A binder for the antirestriction protein ArdR of Pseudomonas faces a mixed chemical problem. The site combines nonpolar side chains, glycine-rich loops and charges of both signs, and any polar group that loses its water on binding needs a new partner. Here a nanobody is varied step by step against this surface, each variant being compared with the parent sequence, meaning the best design so far. All structures and binding outcomes come from prediction, and none has been measured.

Target sequence: MGWRSRVSNLDRLLPPGPIRTGNSGMTNLCAALRATANKWRKINQDHRGGIVLIWQGAVYGWKDALRDASHERPGVFAVDETGHIFIASGGDEYNGAKGWVAADLDKQ

Starting nanobody: EVQLVESGGGLVQPGRSLTLSCAASGFTVRYELMGWYRQAPGKQRELVAAIITELTIYQDSVKGRFTISRDNAKNSIYLQMNSLRPEDTALYYCAILVELSFDQSRADEYNYWGQGTQVTVSS

Co-folded model of the target and the binder:
Amino acid sequence: MGWRSRVSNLDRLLPPGPIRTGNSGMTNLCAALRATANKWRKINQDHRGGIVLIWQGAVYGWKDALRDASHERPGVFAVDETGHIFIASGGDEYNGAKGWVAADLDKQ
Amino acid sequence: EVQLVESGGGLVQPGRSLTLSCAASGFTVRYELMGWYRQAPGKQRELVAAIITELTIYQDSVKGRFTISRDNAKNSIYLQMNSLRPEDTALYYCAILVELSFDQSRADEYNYWGQGTQVTVSS
Repeated sequence: MGWRSRVSNLDRLLPPGPIRTGNSGMTNLCAALRATANKWRKINQDHRGGIVLIWQGAVYGWKDALRDASHERPGVFAVDETGHIFIASGGDEYNGAKGWVAADLDKQ
Repeated sequence: EVQLVESGGGLVQPGRSLTLSCAASGFTVRYELMGWYRQAPGKQRELVAAIITELTIYQDSVKGRFTISRDNAKNSIYLQMNSLRPEDTALYYCAILVELSFDQSRADEYNYWGQGTQVTVSS
């Protein structure tokens, strides 16, 4: 059961409509995603490695590896322990995403 | 099997508008990471805008002037280009992105591309 197995209807609380960002806005998004994941990992130190799963700014889960995109809704972010960011892409909200796509949104 | 066909380019004066269209076949655009790239003479191809689900992303130089959108019924994405400037002159490509990045290092090798449509902005 993809992304809904741990989170009941929380997606009903999310803002509707597209979020529009430019390069500067994407740098802020990446920083926020990394900070959110790091805060979660500081509290959950028995969950090393893997990816922290984030939907619209909130952590809803963790996986031990970058895998099983079909368990997640398209548009979900994943943040690994080194701060790499991935987006679930393809598929649909009922069957989950087809795969993880790397996002290098703030160029180092 | 997968096809992307761009249209809507042309020659326009500065300050005018154009709408680019990208008709997709062989897949469903609704949840794919898709976008528009452009390549000006003597420059590298650069990401202009991308869309996945409800998230839209724009290069800073076009933010506020360009809008990417999707029509699921027509299996198409669009780029509305307003307040066009000479520096927007480029060959514009529709793409399915394998990576969401403003860095061009992987785009040419792995993205699925259309043939491109020319936009020329001059007096």

Residues are numbered sequentially along each chain, without an antibody numbering scheme, and every swap is in the binder.

Once L55Y and E99R are introduced, the nanobody becomes a tighter binder in the prediction. In CDR2, L55 lies against target I19, whereas the larger tyrosine reaches target L29 and F77. In CDR3, both E99 and R99 rest on target A102, but arginine removes a negative charge from beside target D104. Better nonpolar packing and relief of repulsion are both plausible causes, and this step cannot separate them. Both swaps enter the parent sequence.

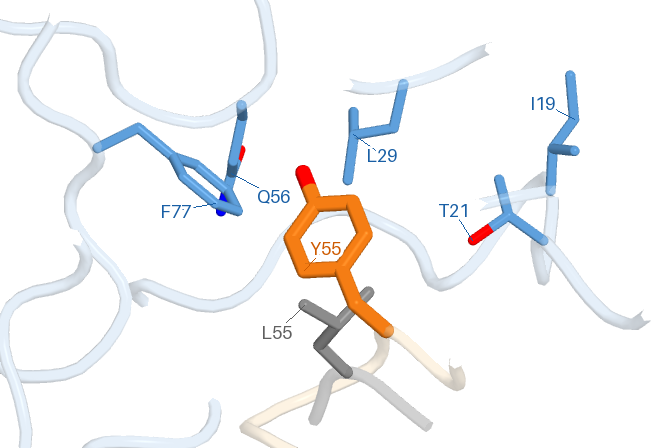
L55Y is shown near target I19, L29 and F77, with the old side chain gray, the new one orange and target residues blue. In every panel, a dashed line is a polar contact in that particular model; the description keeps to bonds found in a majority of the models.

The likely effect of L33Y with I57Y is that binding gets weaker. In the parent, L33 of CDR1 touches target V101 and makes a backbone hydrogen bond to target S89, while I57 of CDR2 meets target M26. The variant cannot be placed reliably, so its contacts are unknown. One or both aromatic rings may be too bulky for spaces that hold aliphatic side chains. The parent stays.

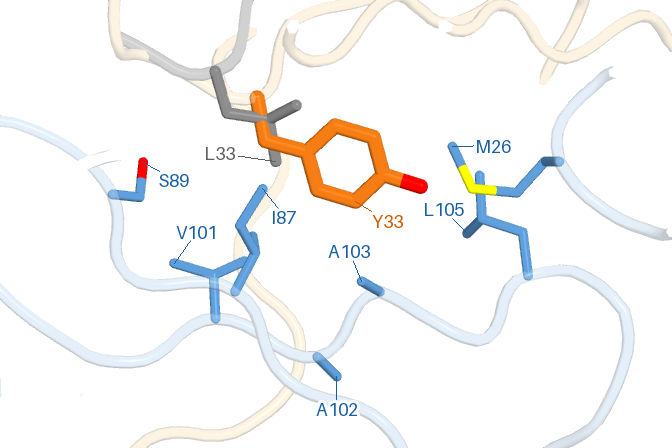
L33Y is shown with target residues including I87, S89 and V101.

For E54G with F102G, predicted binding deteriorates sharply relative to the parent sequence. E54 in CDR2 only grazes target L14, while F102 in CDR3 lies against target L105 and Q108. No dependable model of the new complex emerges. Glycine removes a side chain and frees the backbone, so the pair may cost both packing and loop order. Neither swap is kept.

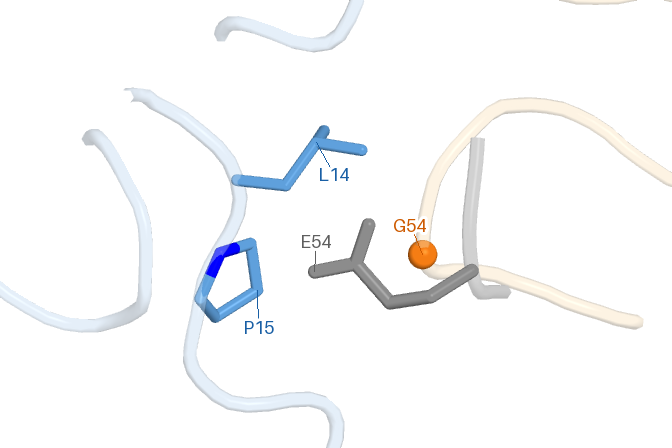
E54G is overlaid on the parent's pose beside target L14 and P15.

With the S101A and F102G variant, binding is expected to decrease relative to the parent. S101 in CDR3 makes only glancing contact with target D104 and L105, and the binding geometry after the swaps is uncertain. Loss of the F102 ring is common to this step and the previous one, which makes it a suspect, although neither step tests it alone.

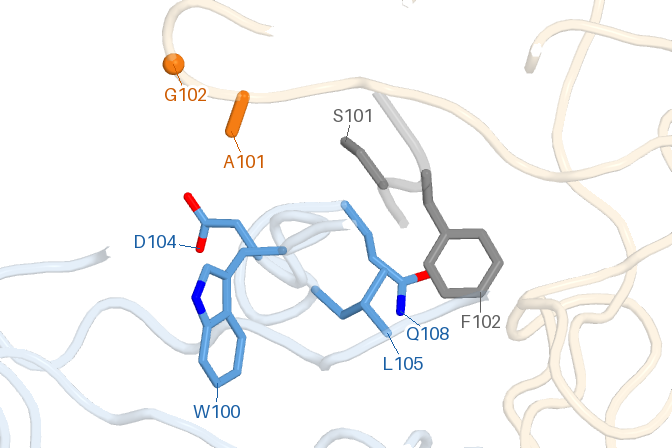
S101A and F102G are overlaid on the parent's pose near target D104, L105 and Q108.

The computed effect of T53I, V98S and F102A on binding is negative. In the parent, T53 of CDR2 brushes target P74 and G75, and V98 of CDR3 brushes target V101 and A102. The variant has no trustworthy pose. Alanine is probably too short to replace phenylalanine against target L105, but the other swaps may contribute, and all three are dropped.

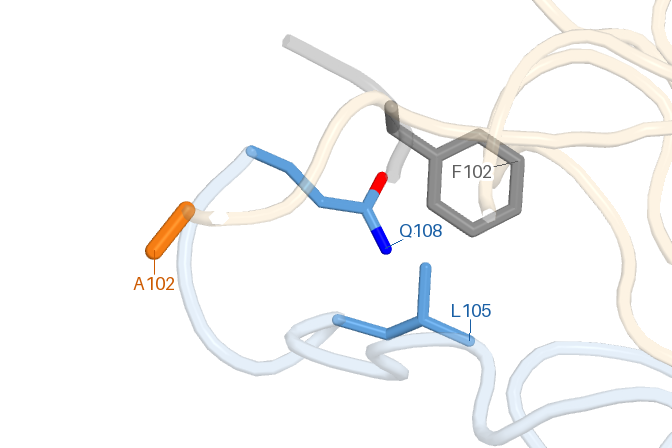
F102A is superimposed on the parent's pose with target L105 and Q108.

Y58T with L100H is worth a look, because it is predicted to impair binding severely. Y58 in CDR2 covers target G22 and N23. L100 in CDR3 pairs its backbone with those of target A102 and D104 and nestles against target A103 and L105. The new contacts cannot be read with confidence, but threonine offers less surface than tyrosine, and polar histidine may suit leucine's nonpolar surroundings poorly. The parent is retained.

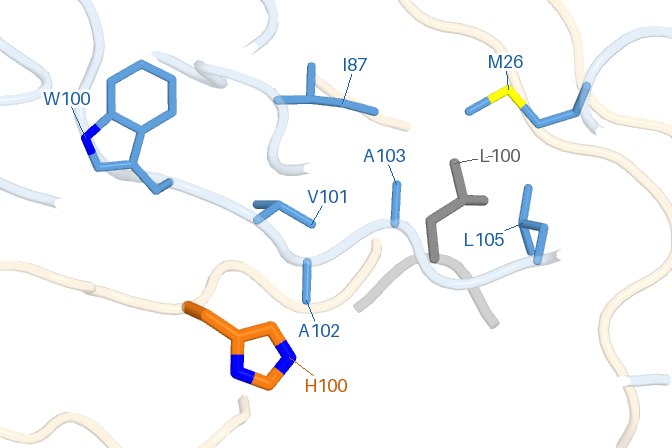
L100H is overlaid on the parent's pose among target residues including A102, A103 and L105.

Once T53G and R99E are introduced, the nanobody is modelled as a much weaker binder, and the pair is discarded. T53 has little contact to lose, while R99 sits on target A102. Glutamate restores the negative charge that originally lay near target D104, and glycine may loosen CDR2. Without a settled pose for the variant, both explanations remain inferences.

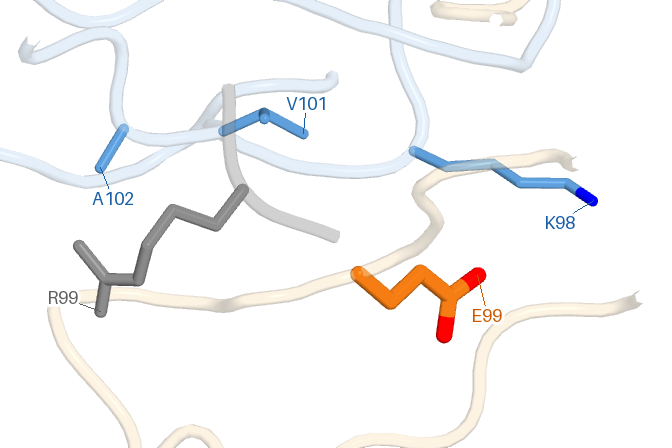
R99E is superimposed on the parent's pose near target K98, V101 and A102.

The likely effect of F102Y is that binding gets far weaker. This single swap adds just a hydroxyl to the ring that meets target L105 and Q108, yet the complex is no longer predicted with confidence. The hydroxyl may lack room or a hydrogen-bond partner, though the contacts do not establish either. Binder position 102 is sensitive in its own right, and phenylalanine stays.

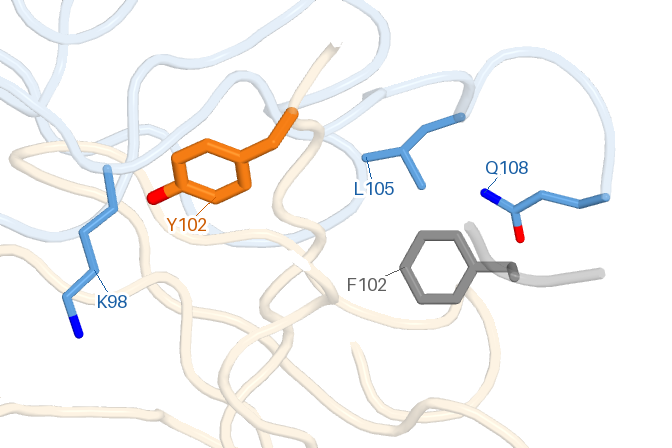
F102Y is overlaid on the parent's pose with target K98, L105 and Q108.

For R99S with L100G, computed binding deteriorates greatly relative to the parent sequence. The original residues lie along target A102, A103 and L105, and their replacements cannot be located reliably. Glycine can still form backbone hydrogen bonds in principle, but a more flexible segment pays more to hold them in register. That cost, lost packing or the missing positive charge could each contribute. Neither swap goes forward.

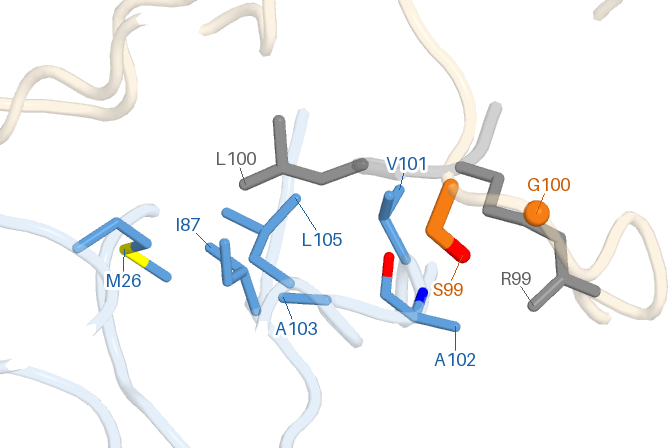
R99S and L100G are overlaid on the parent's pose near target V101, A102, A103 and L105.

With the L33Q variant, binding is expected to decrease. Like leucine, glutamine touches target V101 and hydrogen-bonds to target S89, and it adds packing against I87 and S89. However, the binder shifts: its Y55 trades target F77 for M26, and its R99 leaves target A102. An amide between nonpolar side chains may cost more in lost hydration than its contacts repay, and the parent is unchanged.

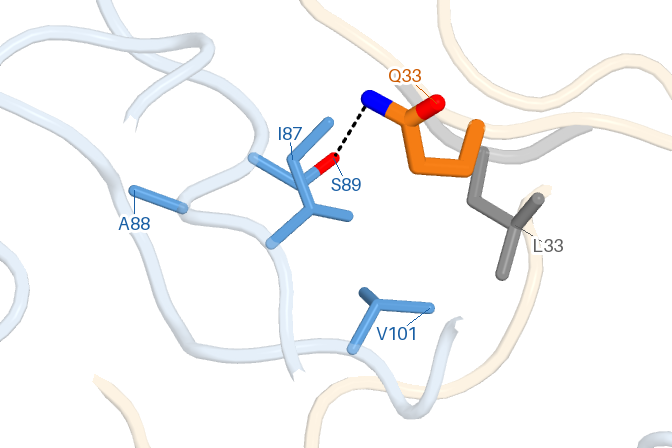
L33Q is shown near target I87, S89 and V101, with the old binder laid onto the new pose.

The predicted effect of L33V on binding is strongly positive. Valine keeps the backbone hydrogen bond to target S89 and the contact with V101, and it also meets target I87. Elsewhere, binder E32 gains a hydrogen bond to target S89, and binder T56 pairs its backbone with that of target R20.

Binder Y55 again trades target F77 for M26, and R99 again leaves target A102, so those changes cannot by themselves explain the difference from glutamine. A compact, nonpolar side chain probably lets this region seat better, a reading that also fits the glutamine and tyrosine variants. L33V joins the parent sequence.

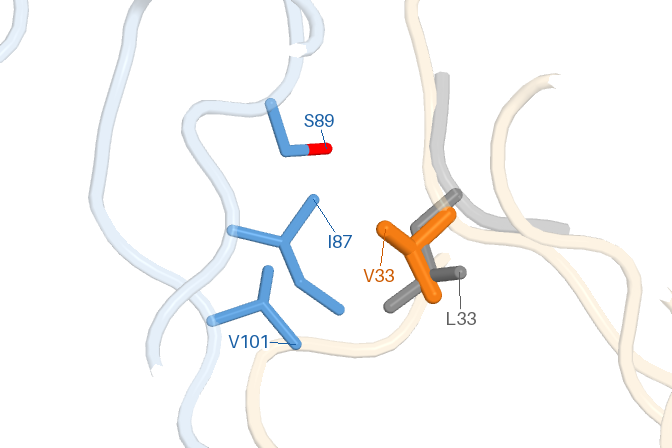
L33V is shown with target I87, S89 and V101.

Q59N is worth a look, because it greatly impairs modelled binding. This CDR2 glutamine only skims target Q108, and the shorter asparagine only skims target N23. The losses appear elsewhere: the newly gained hydrogen bonds of binder E32 and T56 disappear, as does the contact of V33 with target I87. Local contacts do not explain so large an effect, which may reflect a change in how the binder sits. Q59 is kept.

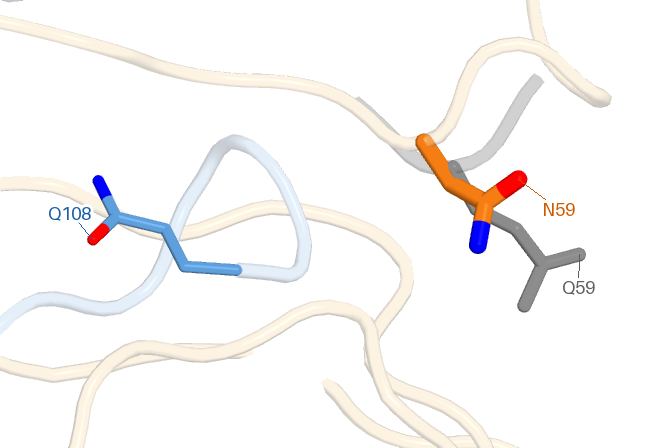
Q59N is shown beside target Q108.

Once Y58F, L97P and Y110E are introduced, the nanobody is predicted to become a tighter binder. F58 retains the backbone hydrogen bonds to target N23 and Q108 but gives up packing against target G22. In CDR3, position 97 hardly reaches target V101 before or after, and position 110 has no persistent target contact.

Around them, binder V33 gains contact with target S89, I52 meets target M26, and V98 pairs its backbone with target A102. Binder E32 lets go of target S89 and G90, and L100 of target A103. Proline may steady CDR3 in a shape suited to backbone pairing, but no swap can be credited individually. All three are carried forward.

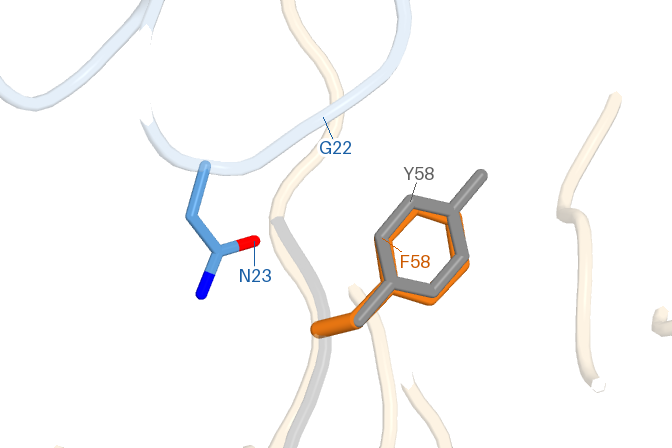
Y58F is shown next to target G22 and N23.

The likely effect of Y31R, I52V and Y55R is that binding gets much weaker. Y31 in CDR1 spreads over target P74 and the loop from G90 to E93. Arginine keeps the P74 and G90 contacts and forms a salt bridge with E93, but covers less of that loop. In CDR2, V52 holds target I87 while losing M26, and R55 keeps target M26 and L29 while exchanging R20 and G25 for F77.

Other contacts rearrange too: binder E32 regains target S89 and G90, whereas R99 loses the salt bridge it makes with target D104 in the current parent. The new charge pair apparently does not make up for the combined losses, and the parent stands.

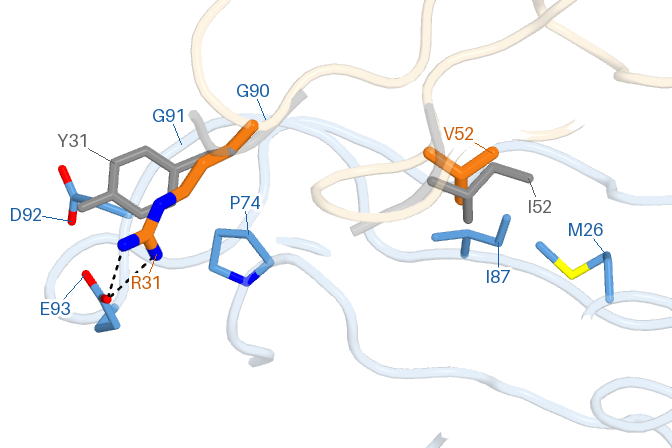
Y31R and I52V are shown with target M26, P74, I87 and the loop from G90 to E93.

For T53S, Y55R and L100H, predicted binding deteriorates steeply relative to the parent sequence. There, T53 touches target G75, Y55 lies among target R20, G25, M26 and L29, and L100 bonds to the backbone of target A102 and D104. The variant's placement is unresolved. Y55R and L100H each recur from an earlier unfavorable combination, suggesting that charge or polarity is unwelcome at these spots, though neither is tested alone. The swaps are set aside.

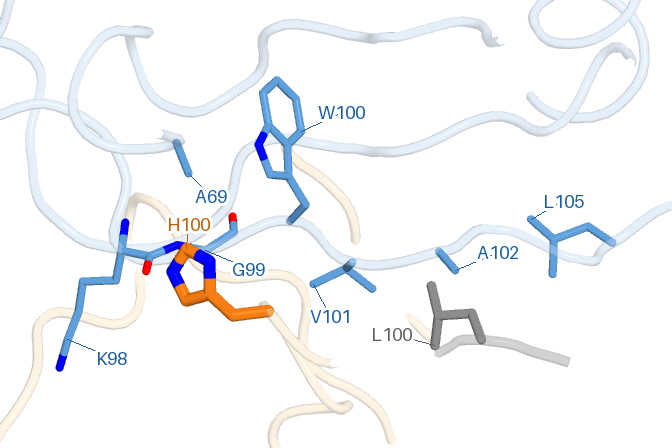
L100H is superimposed on the parent's pose near target W100, V101, A102 and L105.

With the V98E, R99L and S101P variant, binding is expected to fall far below that of the parent. V98 pairs with the backbone of target A102, R99 touches that residue and forms a salt bridge with target D104, and S101 sits at the edge of contact. No reliable pose shows what replaces these interactions. The swaps remove a positive charge and add a negative one in a segment facing an aspartate, while proline may distort the paired backbone. None is adopted.

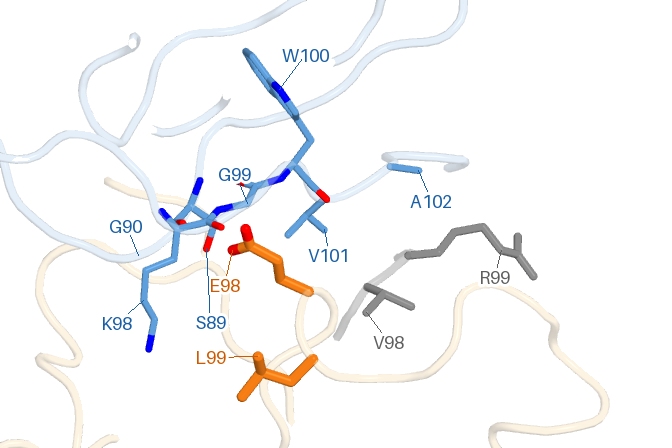
V98E and R99L are overlaid on the parent's pose near target K98, W100, V101 and A102.

The best design overall therefore carries L33V, L55Y, Y58F, L97P, E99R and Y110E. It has a confidently modelled interface and is predicted to bind far better than the start.

Its sequence is: EVQLVESGGGLVQPGRSLTLSCAASGFTVRYEVMGWYRQAPGKQRELVAAIITEYTIFQDSVKGRFTISRDNAKNSIYLQMNSLRPEDTALYYCAIPVRLSFDQSRADEENYWGQGTQVTVSS

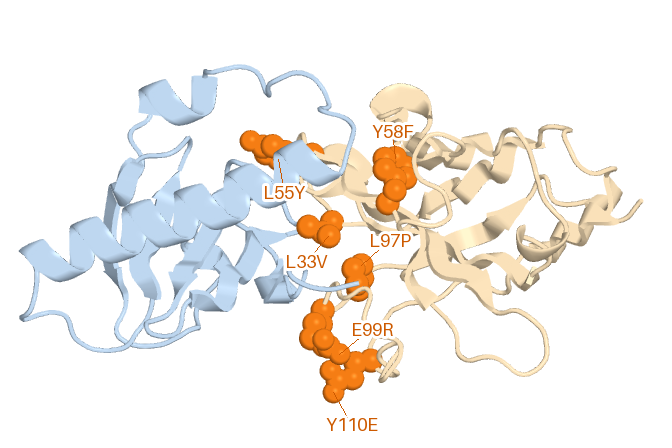
The whole final complex is shown with the target pale blue, the binder pale orange and side chains that differ from the start as orange spheres.

Against ArdR, the predictions favor backbone pairing supported by closely fitted side chains. In CDR1, they favor a compact nonpolar valine at 33 against target I87, S89 and V101, with tyrosine at 31 covering the target loop from G90 to E93. In CDR2, the preferred design surrounds target M26 with aliphatic I52 and I57 and aromatic Y55, while E54 and T56 pair with the backbone of target R20 and E54 also matches its charge. In CDR3, V98 and L100 pair with the target backbone at A102 and D104, positive R99 complements D104, and F102 lies against target L105 and Q108.

Single swaps argue most directly against glutamine at binder position 33, a ring hydroxyl at 102 and shortening Q59, despite its slight contact. Combined swaps suggest, less specifically, avoiding glycine in the contacting loops, acidic residues at 98 and 99, histidine at 100, and arginine in place of the tyrosines at 31 and 55.